Interviewer: The target is a bacterial lactoylglutathione lyase. The site is a stretch of strands and their adjoining loops, and the binder is an 84-residue minibinder.

Target sequence: MKVSSSATVFQVKDLSAALHFYCEVLGFEKDFEYGPYAGVHWGECYLHLCVHTTWNRPVGGGAISVFADEVDEYCTLTRGRGAKIELEPTNEPYGMRDFVVSDPDGNILTFGCALAEDVRLPTA

Starting binder: GAKERELAKLNRQLEGAYFGKQEVNGQIEYGLDMASLYPEEGFESPEATEAYRQKLLDDMVEYTPIFESAAVEAKAKIAAVEAQ

What holds them together?

Designer: Every structure and binding outcome here is a computer prediction, not a measurement. On the binder's first helix, Arg12 forms a salt bridge with target Asp31, and Gln13 hydrogen-bonds to target Asp31 and Tyr34. Binder Ala17 joins Ile66, Phe67 and Ala70 of the second helix around that tyrosine. Binder Phe19, Leu32 and Tyr63 add further packing. This design begins as the running best.

Interviewer: Would you keep or drop a design with Q13V, A17L and F67S?

Designer: Drop it; predicted binding suffers badly. No reliable pose emerges, so I can only reason from the old contacts. All three positions meet target Tyr34. Valine lacks glutamine's hydrogen-bonding amide, leucine may crowd the tyrosine, and serine gives up an aromatic ring.

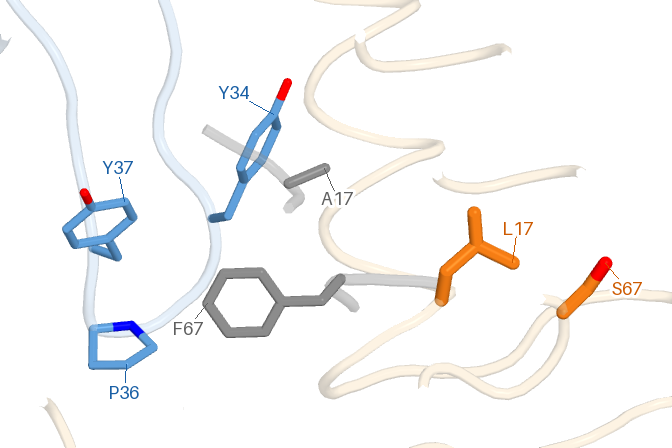
F67S and A17L, laid onto the earlier pose near target Tyr34, Pro36 and Tyr37, with old side chains gray, new ones orange and target residues blue. The close-ups each come from a single predicted structure, whose polar contacts are dashed; the text goes by what most predictions agree on, which may be fewer bonds.

Interviewer: Good or bad: Q13F, G16D and L37M?

Designer: Very bad for predicted binding, and the binder's placement is uncertain. Phenylalanine cannot reproduce binder Gln13's side-chain hydrogen bond to the backbone of target Asp31. Binder Gly16 grazes target Phe32, Tyr34 and Tyr37, probably awkward surroundings for a charged aspartate.

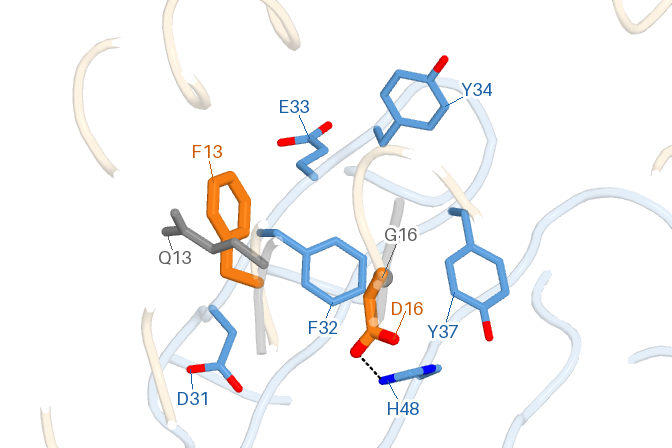
Q13F and G16D with target Asp31, Phe32, Tyr34 and Tyr37.

Interviewer: Do R12V and F67Q undermine what the running best does well?

Designer: Yes, severely, in the prediction. The new contacts are unclear, but valine cannot form the salt bridge to target Asp31, and glutamine removes the ring lying against target Tyr34 and Tyr37. Either loss could be responsible.

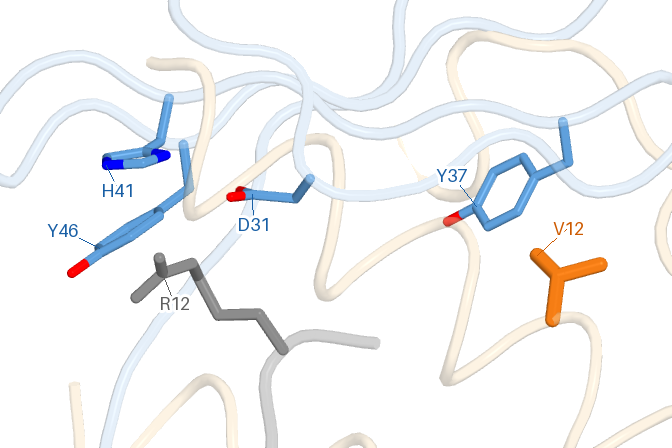
R12V, laid onto the earlier pose, with target Asp31, His41 and Tyr46.

Interviewer: How would you classify the effect of E15F, M34F and I66M?

Designer: Predicted binding is greatly decreased, with no dependable pose. Binder Glu15 and Met34 only brush target Ser5 and His52, respectively, so their contacts explain little. Flexible methionine might fit target Tyr34 less snugly than branched isoleucine.

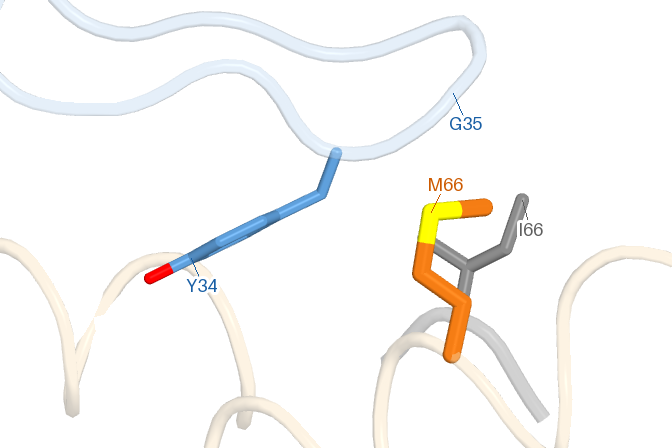
I66M beside target Tyr34 and Gly35.

Interviewer: Keep or drop A17Q with A70W?

Designer: Drop it; modelled binding falls sharply. Both binder alanines sit against target Tyr34. The new arrangement is unresolved, but their methyl groups may leave room for the ring that larger replacements would take away.

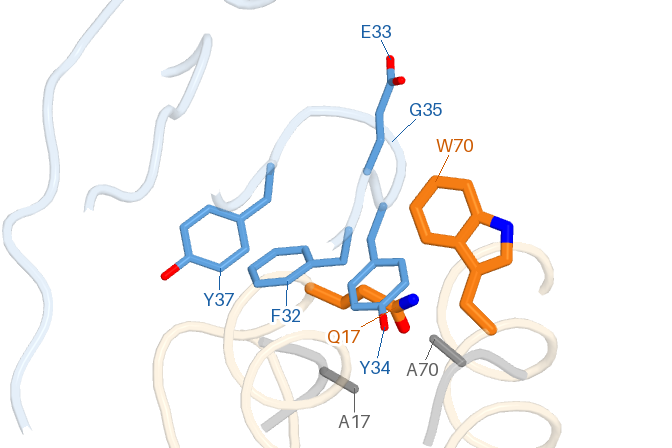
A70W and A17Q, laid onto the earlier pose, around target Tyr34 and its neighbors.

Interviewer: Are E15A and A70S good or bad?

Designer: Bad, by a wide predicted margin, and no clear pose forms. Serine adds a hydroxyl where binder Ala70 offers target Tyr34 a nonpolar surface. Polarity may matter as well as size, though I can't separate that from losing binder Glu15.

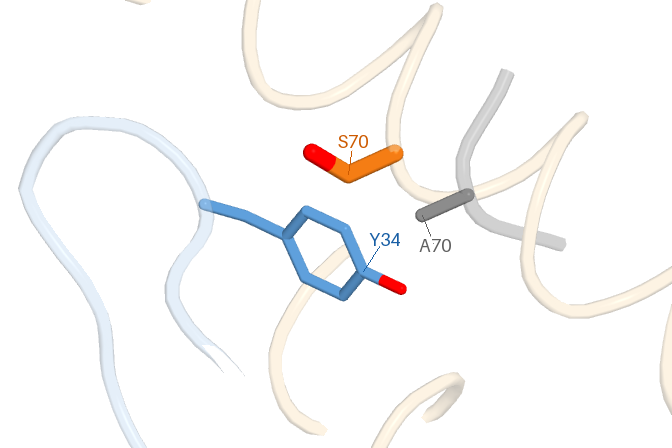
A70S beside target Tyr34.

Interviewer: Do R12D and I66A undermine the running best?

Designer: Yes, expected binding is far weaker. Without a trustworthy structure, I infer that the new aspartate repels target Asp31, while alanine offers target Tyr34 less surface than isoleucine does.

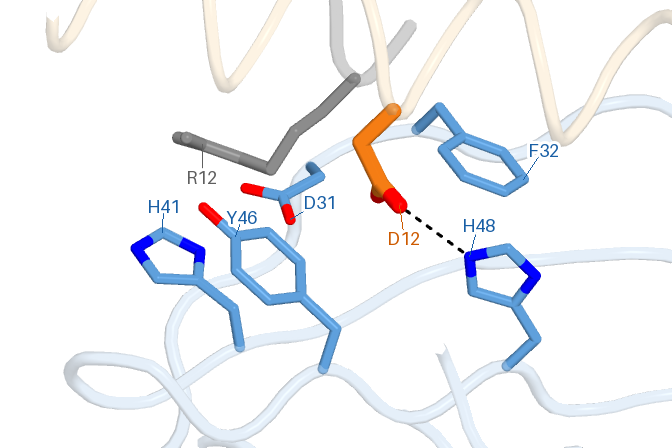
R12D with target Asp31, His41 and Tyr46.

Interviewer: Classify R12V, E15K and P39A: is predicted binding increased, decreased or unchanged?

Designer: Decreased, steeply, and the predicted placement is doubtful. Valine again removes the salt bridge and is probably too short to match arginine's packing against target His41 and Tyr46. The other replacements alter marginal contacts but could contribute.

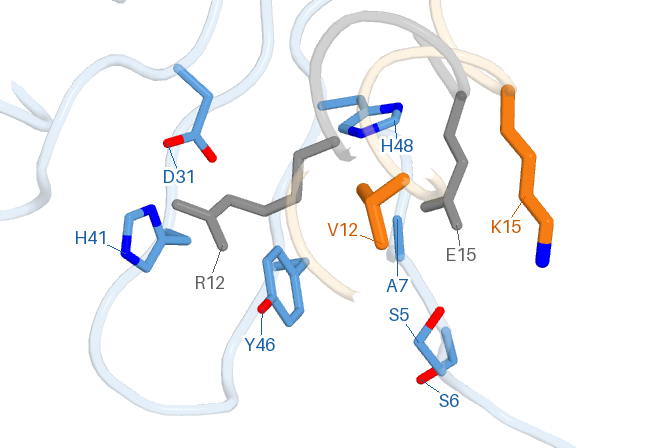
R12V and E15K with target Ser5, Asp31, His41 and Tyr46.

Interviewer: Would you keep R12K, Q13L and L37I?

Designer: No; predicted binding suffers, though less dramatically. Lysine retains the positive charge facing target Asp31, while leucine loses glutamine's amide. The pose is too uncertain to say whether a salt bridge survives.

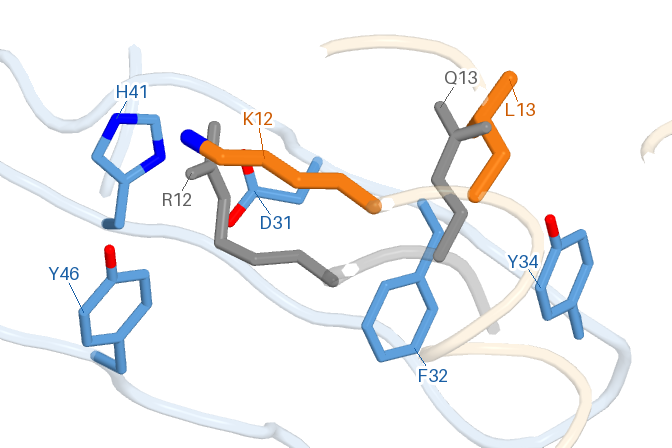
R12K and Q13L with target Asp31, Tyr34, His41 and Tyr46.

Interviewer: Good or bad: R12K, E15K and A70F?

Designer: Very bad, as computed, with no settled pose. Keeping a positive charge at binder position 12 is not enough in this combination. Lysine lacks arginine's flat guanidinium group, and phenylalanine at binder position 70 may crowd target Tyr34.

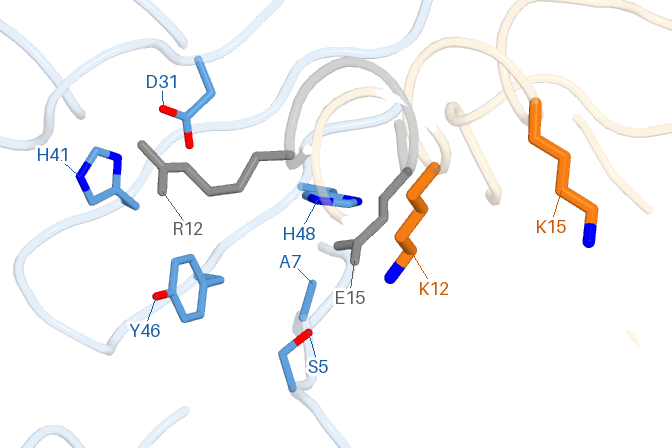
R12K and E15K, laid onto the earlier pose, with target Ser5, Asp31 and Tyr46.

Interviewer: Do R12P, E15N and L37M undermine the running best?

Designer: Yes, predicted binding drops a long way. I can't assign new contacts, but proline forfeits the charge pairing with target Asp31. It also lacks a backbone amide hydrogen, so it may distort the first helix.

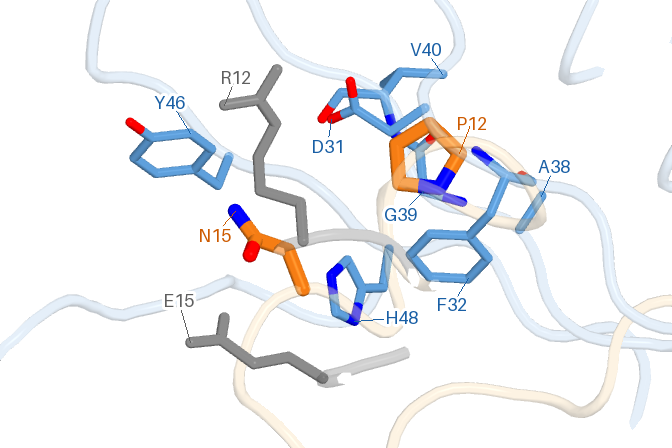
R12P and E15N, laid onto the earlier pose, with target Asp31, Tyr46 and His48.

Interviewer: How would you classify M34V with L37V?

Designer: Predicted binding is essentially unchanged. Binder position 34 loses its faint contact with target His52, while position 37 goes from grazing target Thr54 to resting against Trp55. These positions seem to tolerate smaller side chains, but the starting design remains the running best.

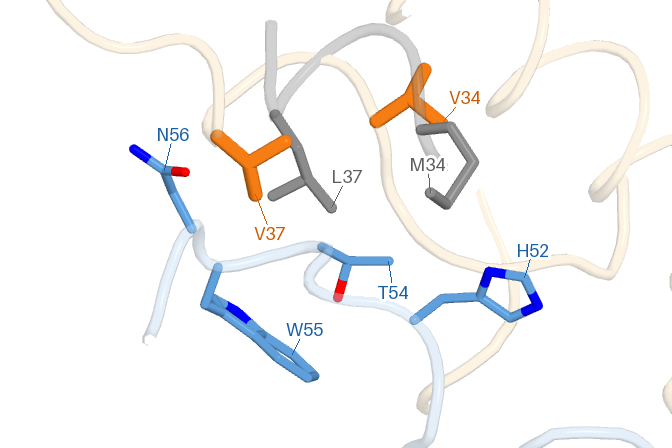
L37V and M34V with target His52, Thr54, Trp55 and Asn56.

Interviewer: Keep or drop Y30R with E44D?

Designer: Keep it; predicted binding improves greatly, and both replacements enter the running best. Neither original residue has a steady target contact, nor does the new Asp44. Binder Arg30 ends up near target Arg57, a like-charge pairing that would ordinarily be unfavorable.

But the binder shifts. Its Glu23 now forms a salt bridge with target Arg57 and lies against Tyr37, and its Val24 meets target Pro36. In exchange, binder Phe19 leaves target Tyr37 and Thr54, and binder Leu32 leaves target His52. The gain plausibly comes from this rearrangement.

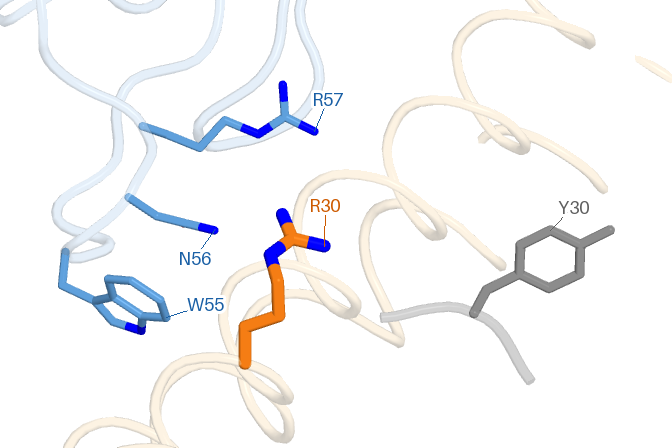
Y30R, with the old binder laid onto the new pose, near target Trp55, Asn56 and Arg57.

Interviewer: On that design, are E15D, G42L and K55E good or bad?

Designer: Good. Modelled binding improves, and all three carry forward into the running best. None of these positions holds a steady contact with the target before or after, so the contacts don't explain the gain.

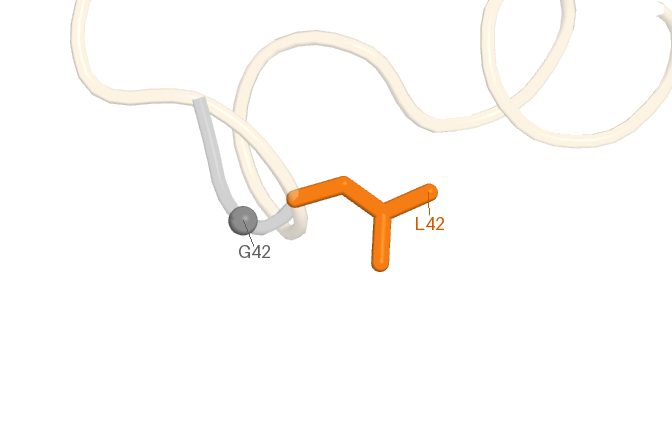
G42L, with no target residue close enough to draw.

Interviewer: Do A17R, I28M and I66M undermine the running best?

Designer: Yes, heavily, in the prediction, and the pose becomes unreliable. In the running best, binder Ala17 and Ile66 meet target Tyr34, and binder Ile28 meets target His52. A long, charged arginine probably fits poorly in alanine's space, although either methionine could also cost something.

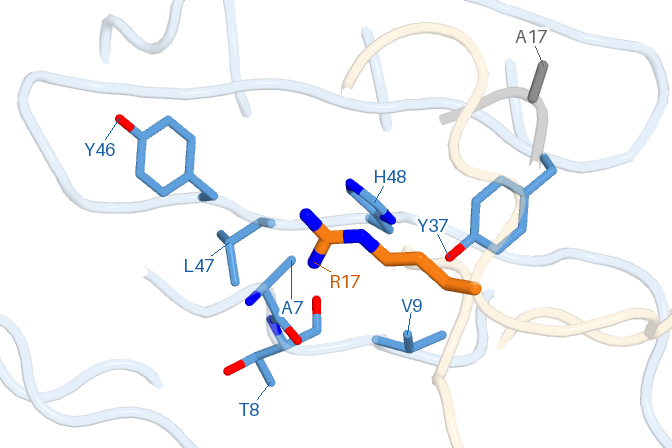
A17R, laid onto the earlier pose, with target Val9, Tyr37, Tyr46 and His48.

Interviewer: Classify the effect of R30Y with M60F.

Designer: Computed binding is greatly decreased. Neither new side chain steadily engages the target. Restoring tyrosine removes the like-charge pairing, yet the binder moves and loses the contacts of its Glu23 with target Tyr37 and Arg57, and of its Val24 with target Pro36. Binder Phe19 regains target Tyr37, and binder Met34 and Tyr38 reach target Thr54 and Trp55, respectively, apparently without compensating.

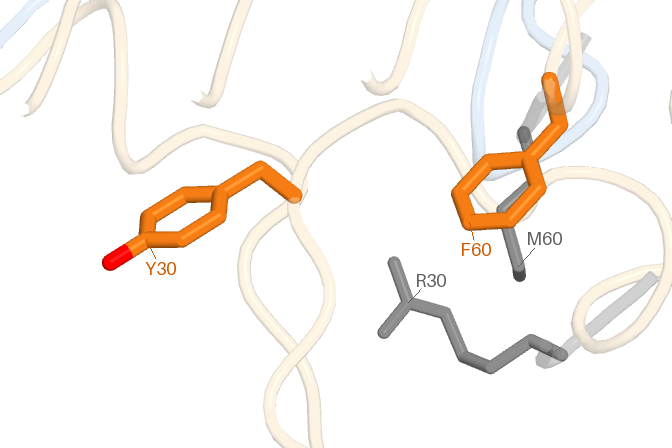
R30Y and M60F, with the old binder laid onto the new pose and no target residue close enough to draw.

Interviewer: Would you keep R30Y paired with E82K?

Designer: Drop it; predicted binding is far poorer. Neither replacement makes a lasting target contact. The pose shifts and the same Glu23 and Val24 contacts vanish from the binder, despite new packing by its Phe19, Met34 and Leu37. Two reversions with different partners giving the same loss suggest that Arg30 favors the better pose, though it is never changed alone.

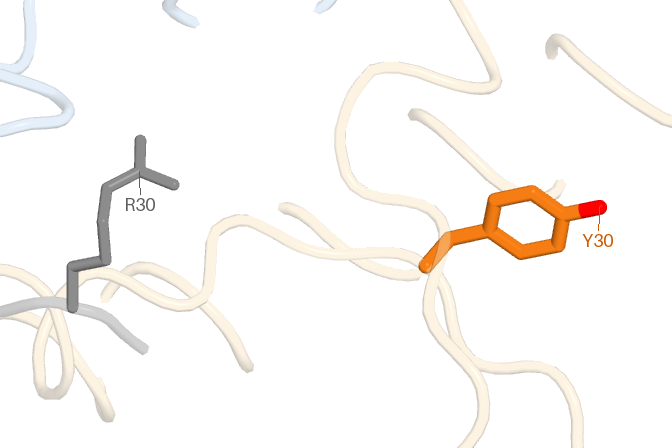
R30Y, with the old binder laid onto the new pose and no target residue near enough to show.

Interviewer: Good or bad: I28M with Y63R?

Designer: Bad; expected binding weakens. Binder Met28 still meets target His52, and binder Arg63 still meets target Pro36, but binder Val24 loses its contact with His52. Aromatic rings stack well on proline, so arginine may be a poorer partner, or methionine may disturb the packing around the histidine.

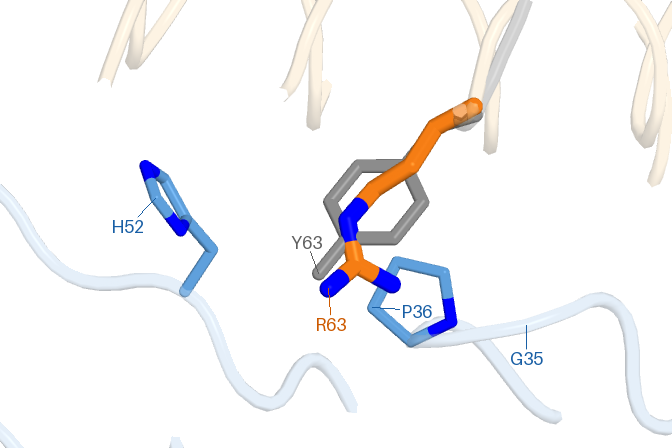
Y63R with target Gly35, Pro36 and His52.

Interviewer: Which design is best overall?

Designer: The one carrying E15D, Y30R, G42L, E44D and K55E. It is predicted to bind far better than the start, with a confidently modelled interface.

Final binder: GAKERELAKLNRQLDGAYFGKQEVNGQIERGLDMASLYPEELFDSPEATEAYRQELLDDMVEYTPIFESAAVEAKAKIAAVEAQ

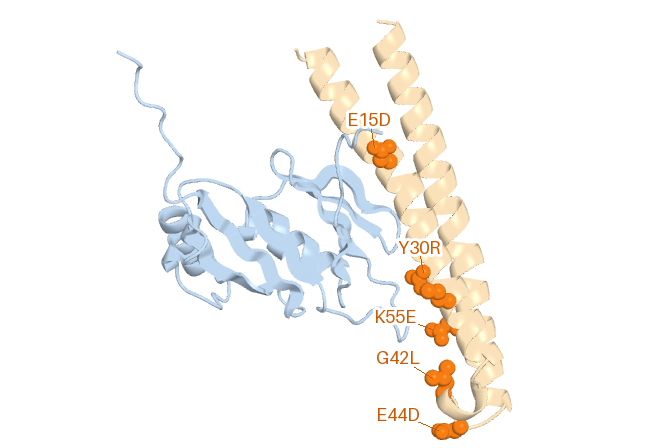
The whole final complex, with the target pale blue, the binder pale orange and side chains that differ from the start as orange spheres.

Interviewer: What does this target want from a binder?

Designer: The predictions favor a close, nonpolar fit around target Tyr34: small alanines at binder positions 17 and 70, branched Ile66 and aromatic Phe67. At target Asp31, they favor binder Arg12 for its salt bridge and Gln13 for hydrogen bonding.

They also favor the pose seen with binder Arg30. There, binder Glu23 pairs with target Arg57, nonpolar binder Val24 and Ile28 lie against target His52, and binder Tyr63 covers target Pro36. Binder Gln27 supplies hydrogen bonds to target Gln11 and the backbone of His52 through Thr54.

Since the replacements come in groups, individual preferences remain inferences. Still, the predictions argue against bulk or polarity at the binder's two alanines, against giving up its Arg12, Gln13, Ile66 or Phe67, and against removing its Arg30 merely because a like charge sits nearby.